# Mutating a minibinder against the fluoride channel FluC

The binder covers a largely helical surface of FluC, a fluoride-specific ion channel from Gammaproteobacteria. Small and nonpolar side chains make up much of this surface, with polar and charged ones among them.

Target sequence: MSHLVTLAVALGSMLGTLLRYSIDLGLASALPAFLPWGTLGVNVVGSLLIGWLASAHFPAGHWMNRVAWRQFLVTGFCGGFTTFSLFSLQTFTLIEDGHWVRAGSNTALTLGLMMGAVTAGYLVAQRRNKKQQGI

The starting binder has 63 residues and two helices: PHPHILLALVQGIVVFLVAEELEEEAEEDGEHDEEDEVERYAVAVEVANFVTALLEHRIRRNQ

All structures and binding effects described here are computed, and none is measured. Each candidate is made from the template, the best design so far, and ranked against it for predicted binding.

## L to I at position 7

Does the branching of this side chain matter? The candidate ranks about the same, so the template stays. In the binder's first helix, I7 rests against target Y21 just as L7 does, and binder Q11 adds a hydrogen bond to target T17. Either nonpolar shape seems to suit the aromatic ring.

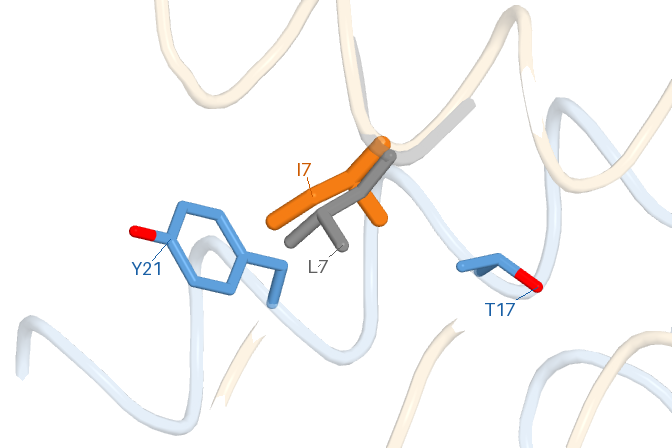
L to I at position 7 near target T17 and Y21, with the old side chain gray, the new one orange and target residues blue. Each close-up shows one of several predicted models, with close polar atoms joined by dashes; some don't hold up in repeat predictions, and the text doesn't count them.

## L to A at position 7, G to H at 12, E to Q at 27

What comes of these mutations along the first helix? They rank far worse, and the binder cannot be placed reliably. In the template, L7 covers target Y21, G12 grazes target A10 and M14, and E27 has no lasting contact. Lost cover or a polar ring beside nonpolar residues could be responsible, but neither is tested alone.

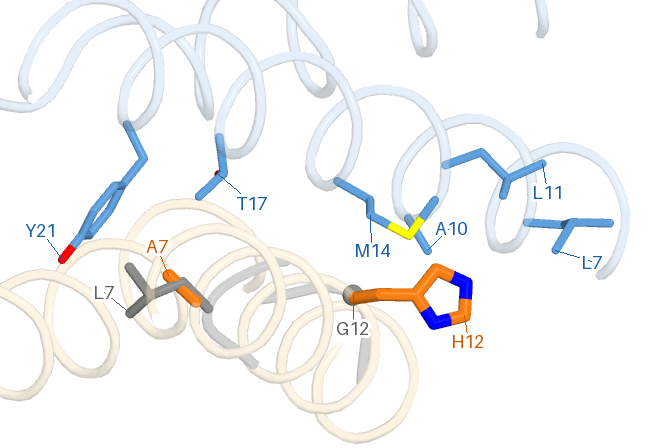
G to H at position 12 and L to A at 7, with target A10, M14 and Y21.

## G to L at position 12, E to F at 20, F to L at 50

How does this more hydrophobic candidate fare? It ranks level with the template and is set aside. L12 lies against target A10, L11 and M14, and binder A8 and Q11 also reach that methionine. F20 touches target H3 but lacks the glutamate's hydrogen bond to it and its contact with target T6. L50 still meets target S85. Gains and losses may cancel.

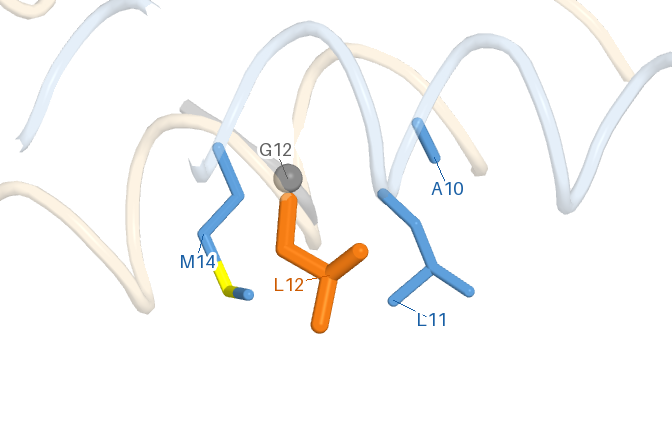
G to L at position 12, with target A10, L11 and M14.

## F to V at position 50

What does a smaller residue do here in the second helix? The ranking is essentially unchanged, and the template remains. F50 leans on target S85, whereas V50 only brushes it. A large ring apparently gains little from a small polar partner.

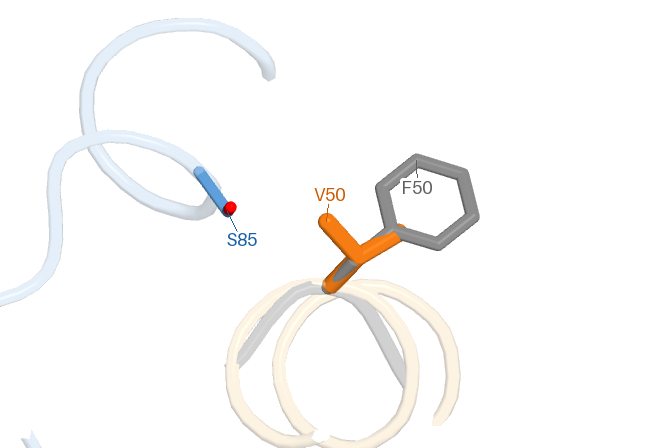
F to V at position 50, beside target S85.

## E to Q at position 56

What happens when this acid becomes an amide? The candidate ranks better and becomes the template. Binder E56 forms a salt bridge with target R20 but sits near the like charge of target D24. Neutral Q56 can both donate and accept hydrogen bonds, and it bonds to both residues. It keeps the contact with target Y21 and adds target L86.

Elsewhere, binder Q11, T52 and H57 gain hydrogen bonds to target T17, R20 and T93, respectively. Replacing repulsion with hydrogen bonding probably outweighs the lost salt bridge.

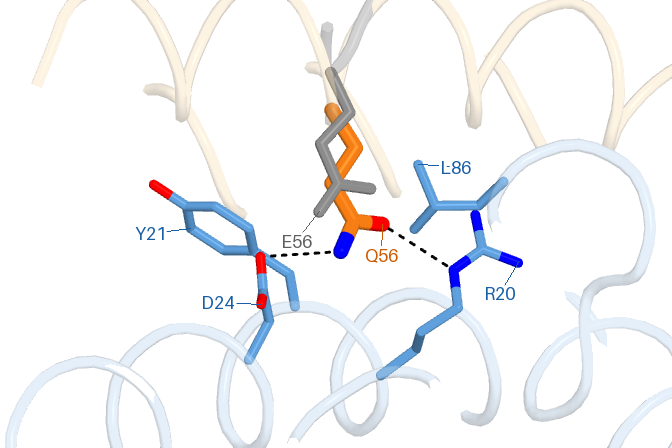
E to Q at position 56, with target R20, Y21, D24 and L86.

## A to V at position 8, G to Y at 12, T to D at 52, H to E at 57

What is the effect of more bulk in one helix and more acid in the other? This candidate ranks far worse, despite new contacts. V8 extends from target M14 to L18 and Y21, while Y12 covers target A10, L11 and M14. D52 trades threonine's hydrogen bond to target R20 for a salt bridge, and leaves target T17 for Y21.

E57 keeps target L89 but loses the histidine's hydrogen bond to target T93. Binder P3 and H4 also lose contacts. The bulk may displace the first helix, or the acids may be costly to bury.

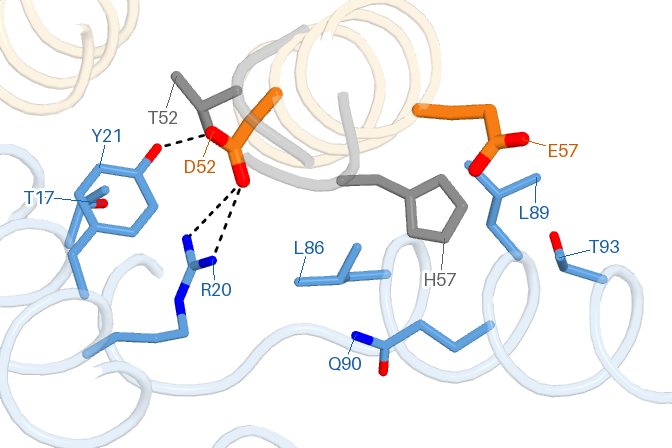
H to E at position 57 and T to D at 52, with target T17, R20, Y21, L89 and T93.

## F to V at position 50, alongside Q56

Does this mutation behave differently in the current template? Again it ranks about the same and is not kept. Both residues now only skim target S85, so position 50 seems to contribute little.

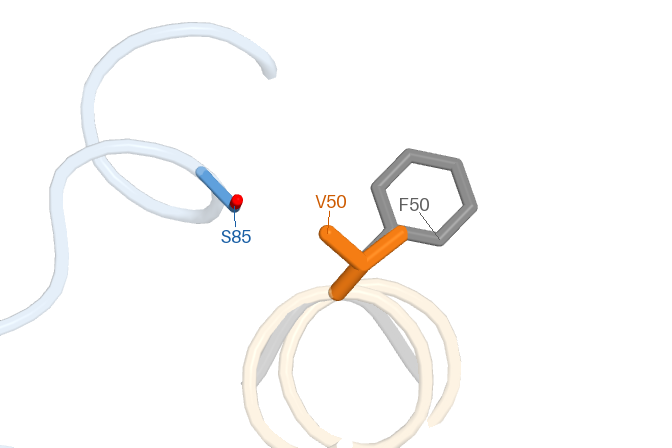
F to V at position 50, next to target S85.

## A to S at position 8, E to I at 20, A to V at 53

How do these mutations rank together? Far worse, with no dependable model of the complex. In the template, A8 meets target M14, E20 hydrogen-bonds to target H3, and A53 nestles against target S85 and L86. Valine may crowd that last site, or serine may suit methionine poorly. Losing the bond to H3 seems a less likely cause, since the F20 candidate loses it and holds its rank.

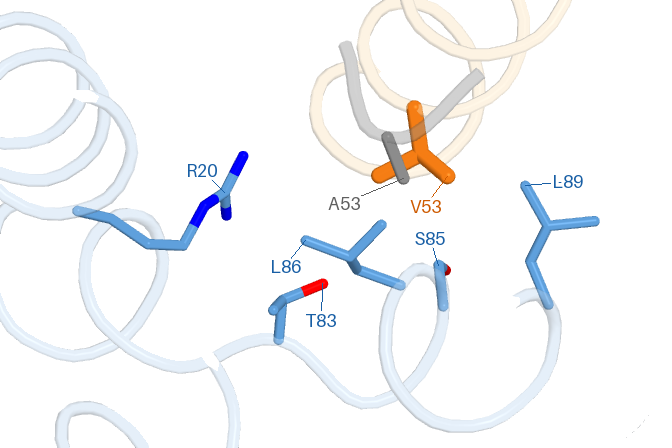
A to V at position 53, with target S85, L86 and L89.

## G to D at position 12, E to R at 37, Y to H at 41, Q to N at 56

Where do these polar substitutions leave the design? It ranks far worse, and its position on FluC is uncertain. Template Y41 covers target V5, T6 and V9, a job histidine may do less well. Asparagine may be too short to link target R20 and D24. D12 puts a charge where glycine faces nonpolar residues, and R37 reverses one near target S2. Any of these could contribute.

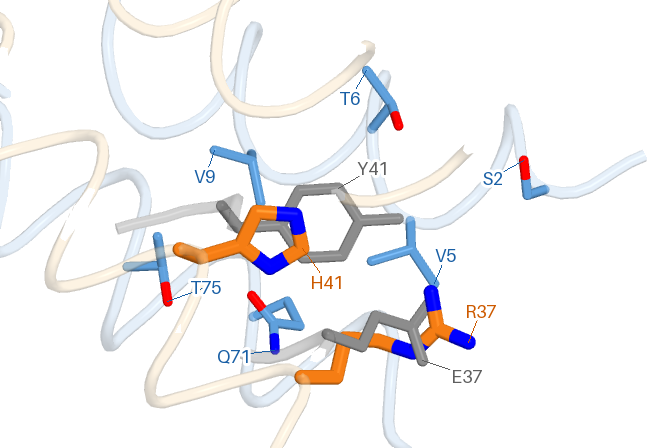
Y to H at position 41 and E to R at 37, with target S2, V5, T6 and V9.

## P to G at position 3, G to D at 12, V to L at 38, Q to M at 63

What follows from mutations spread along the whole chain? The candidate ranks worse. G3 nearly loses the proline's contact with target Y21, and M63 gives up a hydrogen bond to that tyrosine to touch target L25. L38 meets target Q71 more fully than valine does.

D12 presses against target M14, which offers its charge no partner, and binder Q11 loses its hydrogen bond to target S13. These losses and the unpaired charge plausibly outweigh the added packing.

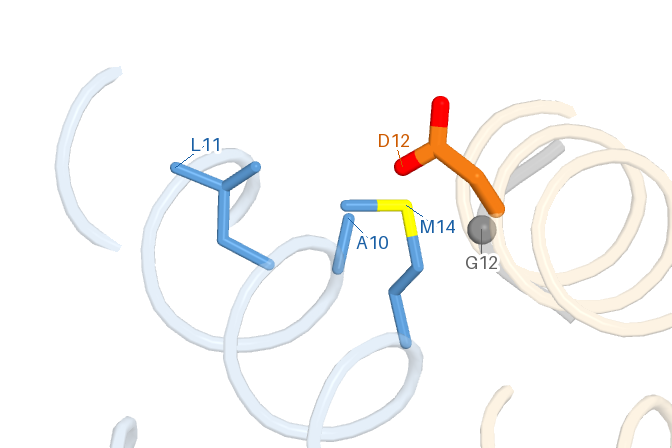
G to D at position 12, near target A10, L11 and M14.

## L to F at position 7, A to M at 8, Q to E at 11, Q to K at 56

How do larger residues and new charges fare together? They rank far worse and yield no trustworthy placement. Template Q11 hydrogen-bonds to target S13 and T17, which cannot neutralize an acid. K56 could attract target D24 but repel R20. F7 and M8 add bulk where the template meets target Y21 and M14. The individual effects remain unknown.

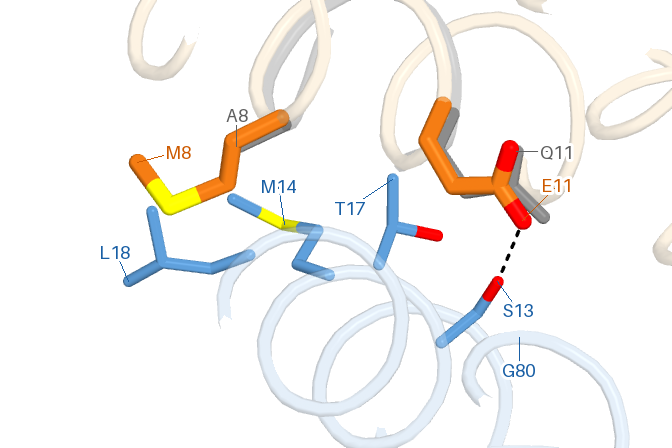
Q to E at position 11 and A to M at 8, with target S13, M14, T17 and L18.

## A to S at position 8, Q to K at 11, E to K at 37

What about a serine and a pair of lysines? This candidate also ranks far worse, with no reliable bound arrangement. Template E37 has only slight contact with target S2, so suspicion falls more on S8, beside target M14, and on K11. Both charged replacements of Q11 occur in poorly ranked candidates, which suggests that target S13 and T17 prefer a neutral partner.

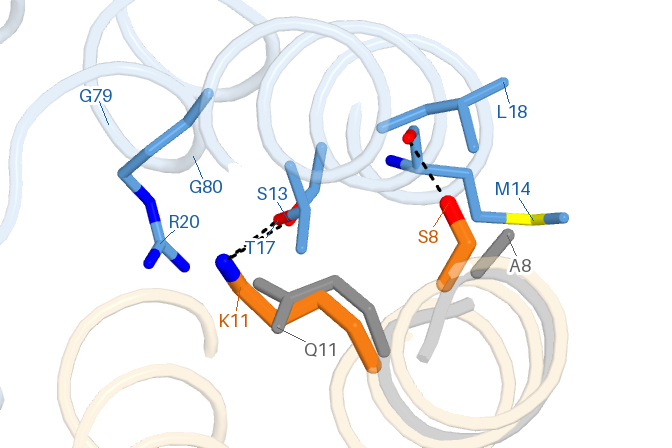
Q to K at position 11 and A to S at 8, with target S13, M14 and T17.

## H to A at position 4, E to D at 23, V to A at 45, F to V at 50

What does shrinking these side chains do? The candidate ranks far better, and all four mutations enter the template. A4 keeps target Y21 but gives up target L18 and a hydrogen bond to S22. D23 reaches target M1, where glutamate has no stable contact. V45 lies against target T75 and G79, whereas A45 only grazes T75. V50 remains marginal at target S85.

Binder N49 gains a hydrogen bond to target T83, while binder Y41 loses its bonds to target S2 and T6. A smaller residue at 45 may let the second helix settle closer, although no candidate isolates it.

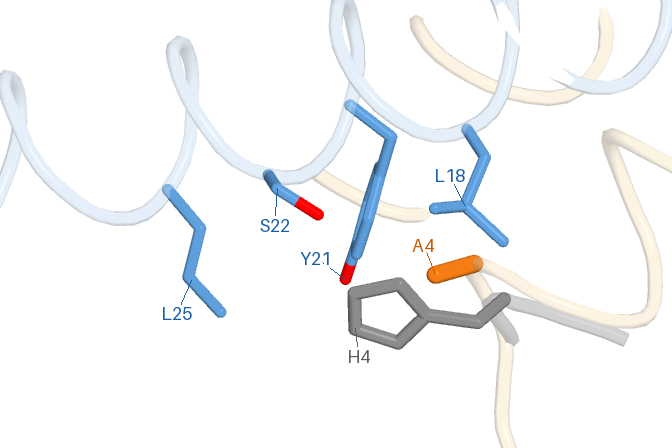
H to A at position 4, with target L18, Y21 and S22.

## A to P at position 4, Y to D at 41, A to V at 45, R to H at 58

How does valine fare back at 45, in this company? The combination ranks far worse. P4 still touches target Y21, and position 58 stays clear of FluC. D41 hydrogen-bonds to target T6 and touches V9, but loses V5 and puts a charge on a mostly nonpolar patch.

V45 regains target T75 and G79, while binder N49 loses its hydrogen bonds to target T83 and the T82 backbone. That fits the idea of valine holding the helix away, though D41 could equally explain the drop.

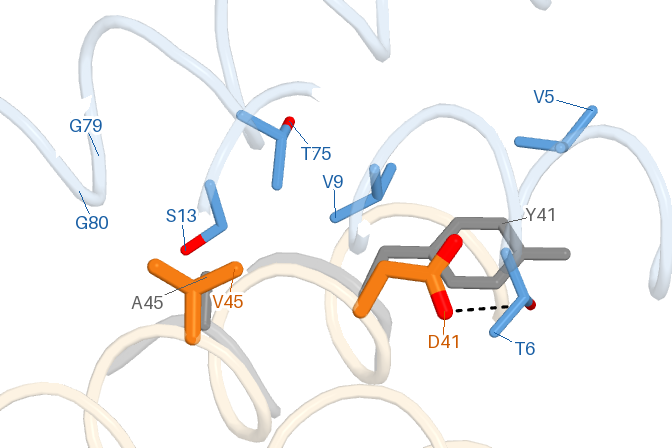
Y to D at position 41 and A to V at 45, with target V5, T6, V9, T75 and G79.

## A to H at position 4, D to E at 23, Y to L at 41

What if two starting residues return and leucine takes position 41? The candidate ranks about the same, leaving the template in place. H4 recovers target L18 and S22, E23 loses target M1, and binder A8 slips off target M14 and L18. L41 covers target V5, T6 and V9 as tyrosine does, so a nonpolar side chain seems sufficient there. Reverting 4 and 23 at no net cost also points, indirectly, to A45 as the source of the earlier gain.

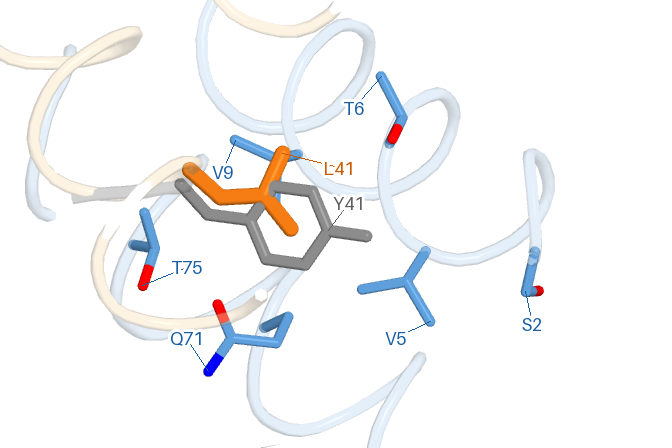
Y to L at position 41, with target V5, T6 and V9.

## H to P at position 2, V to T at 15, F to I at 16

What results from these mutations in the opening loop and first helix? They rank better, and all three are kept. Position 2 has no persistent target contact before or after. T15 retains target A10 but loses V9, and I16 meets target A10 where phenylalanine meets T6. Binder E20 loses its hydrogen bond to target H3. These contacts do not explain the improvement.

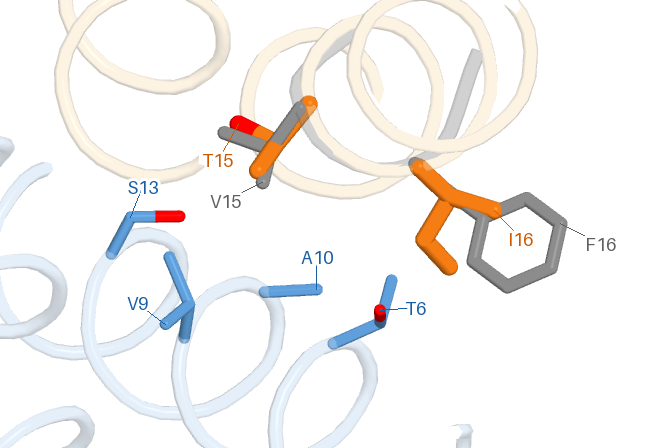
V to T at position 15 and F to I at 16, with target T6, V9 and A10.

## What FluC wants from a binder

The best design overall carries P2, A4, T15, I16, D23, A45, V50 and Q56. It ranks far better than the start, and its interface is predicted with confidence.

Final sequence: PPPAILLALVQGIVTILVAEELDEEAEEDGEHDEEDEVERYAVAAEVANVVTALLQHRIRRNQ

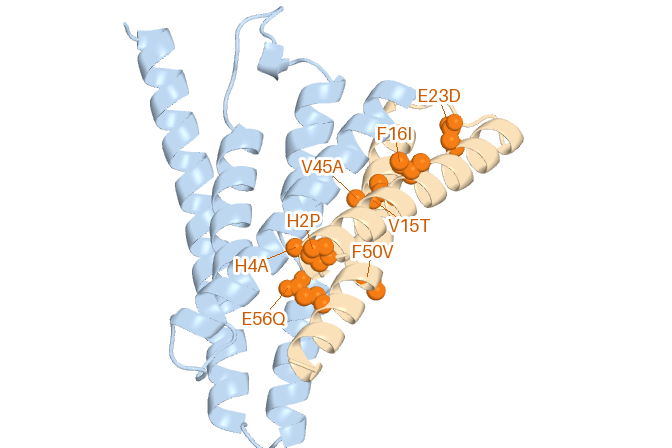
The final complex, with the target pale blue, the binder pale orange and side chains that differ from the start as orange spheres.

The clearest predicted preference is for glutamine at binder position 56, bridging target R20 and D24. Around it, the models favor T52 bonding to target R20, a small A53 against target S85 and L86, H57 bonding to target T93, and R60 paired with target D24. Further along that helix, they favor a small residue at 45, N49 bonding to the target's G79 and T82 backbone and to T83, and tyrosine or leucine at 41 over target V5, T6 and V9.

On the first helix, the predictions favor proline at 3 and leucine or isoleucine at 7 against target Y21, alanine at 8 by target M14, and neutral glutamine at 11 by target T17. Positions 4 and 50 appear more tolerant.

They disfavor an acid at 56 and, less certainly because those mutations come in groups, charges at 11, 12 and 41 and extra bulk at 8, 45 and 53. More contacts alone do not ensure better predicted binding.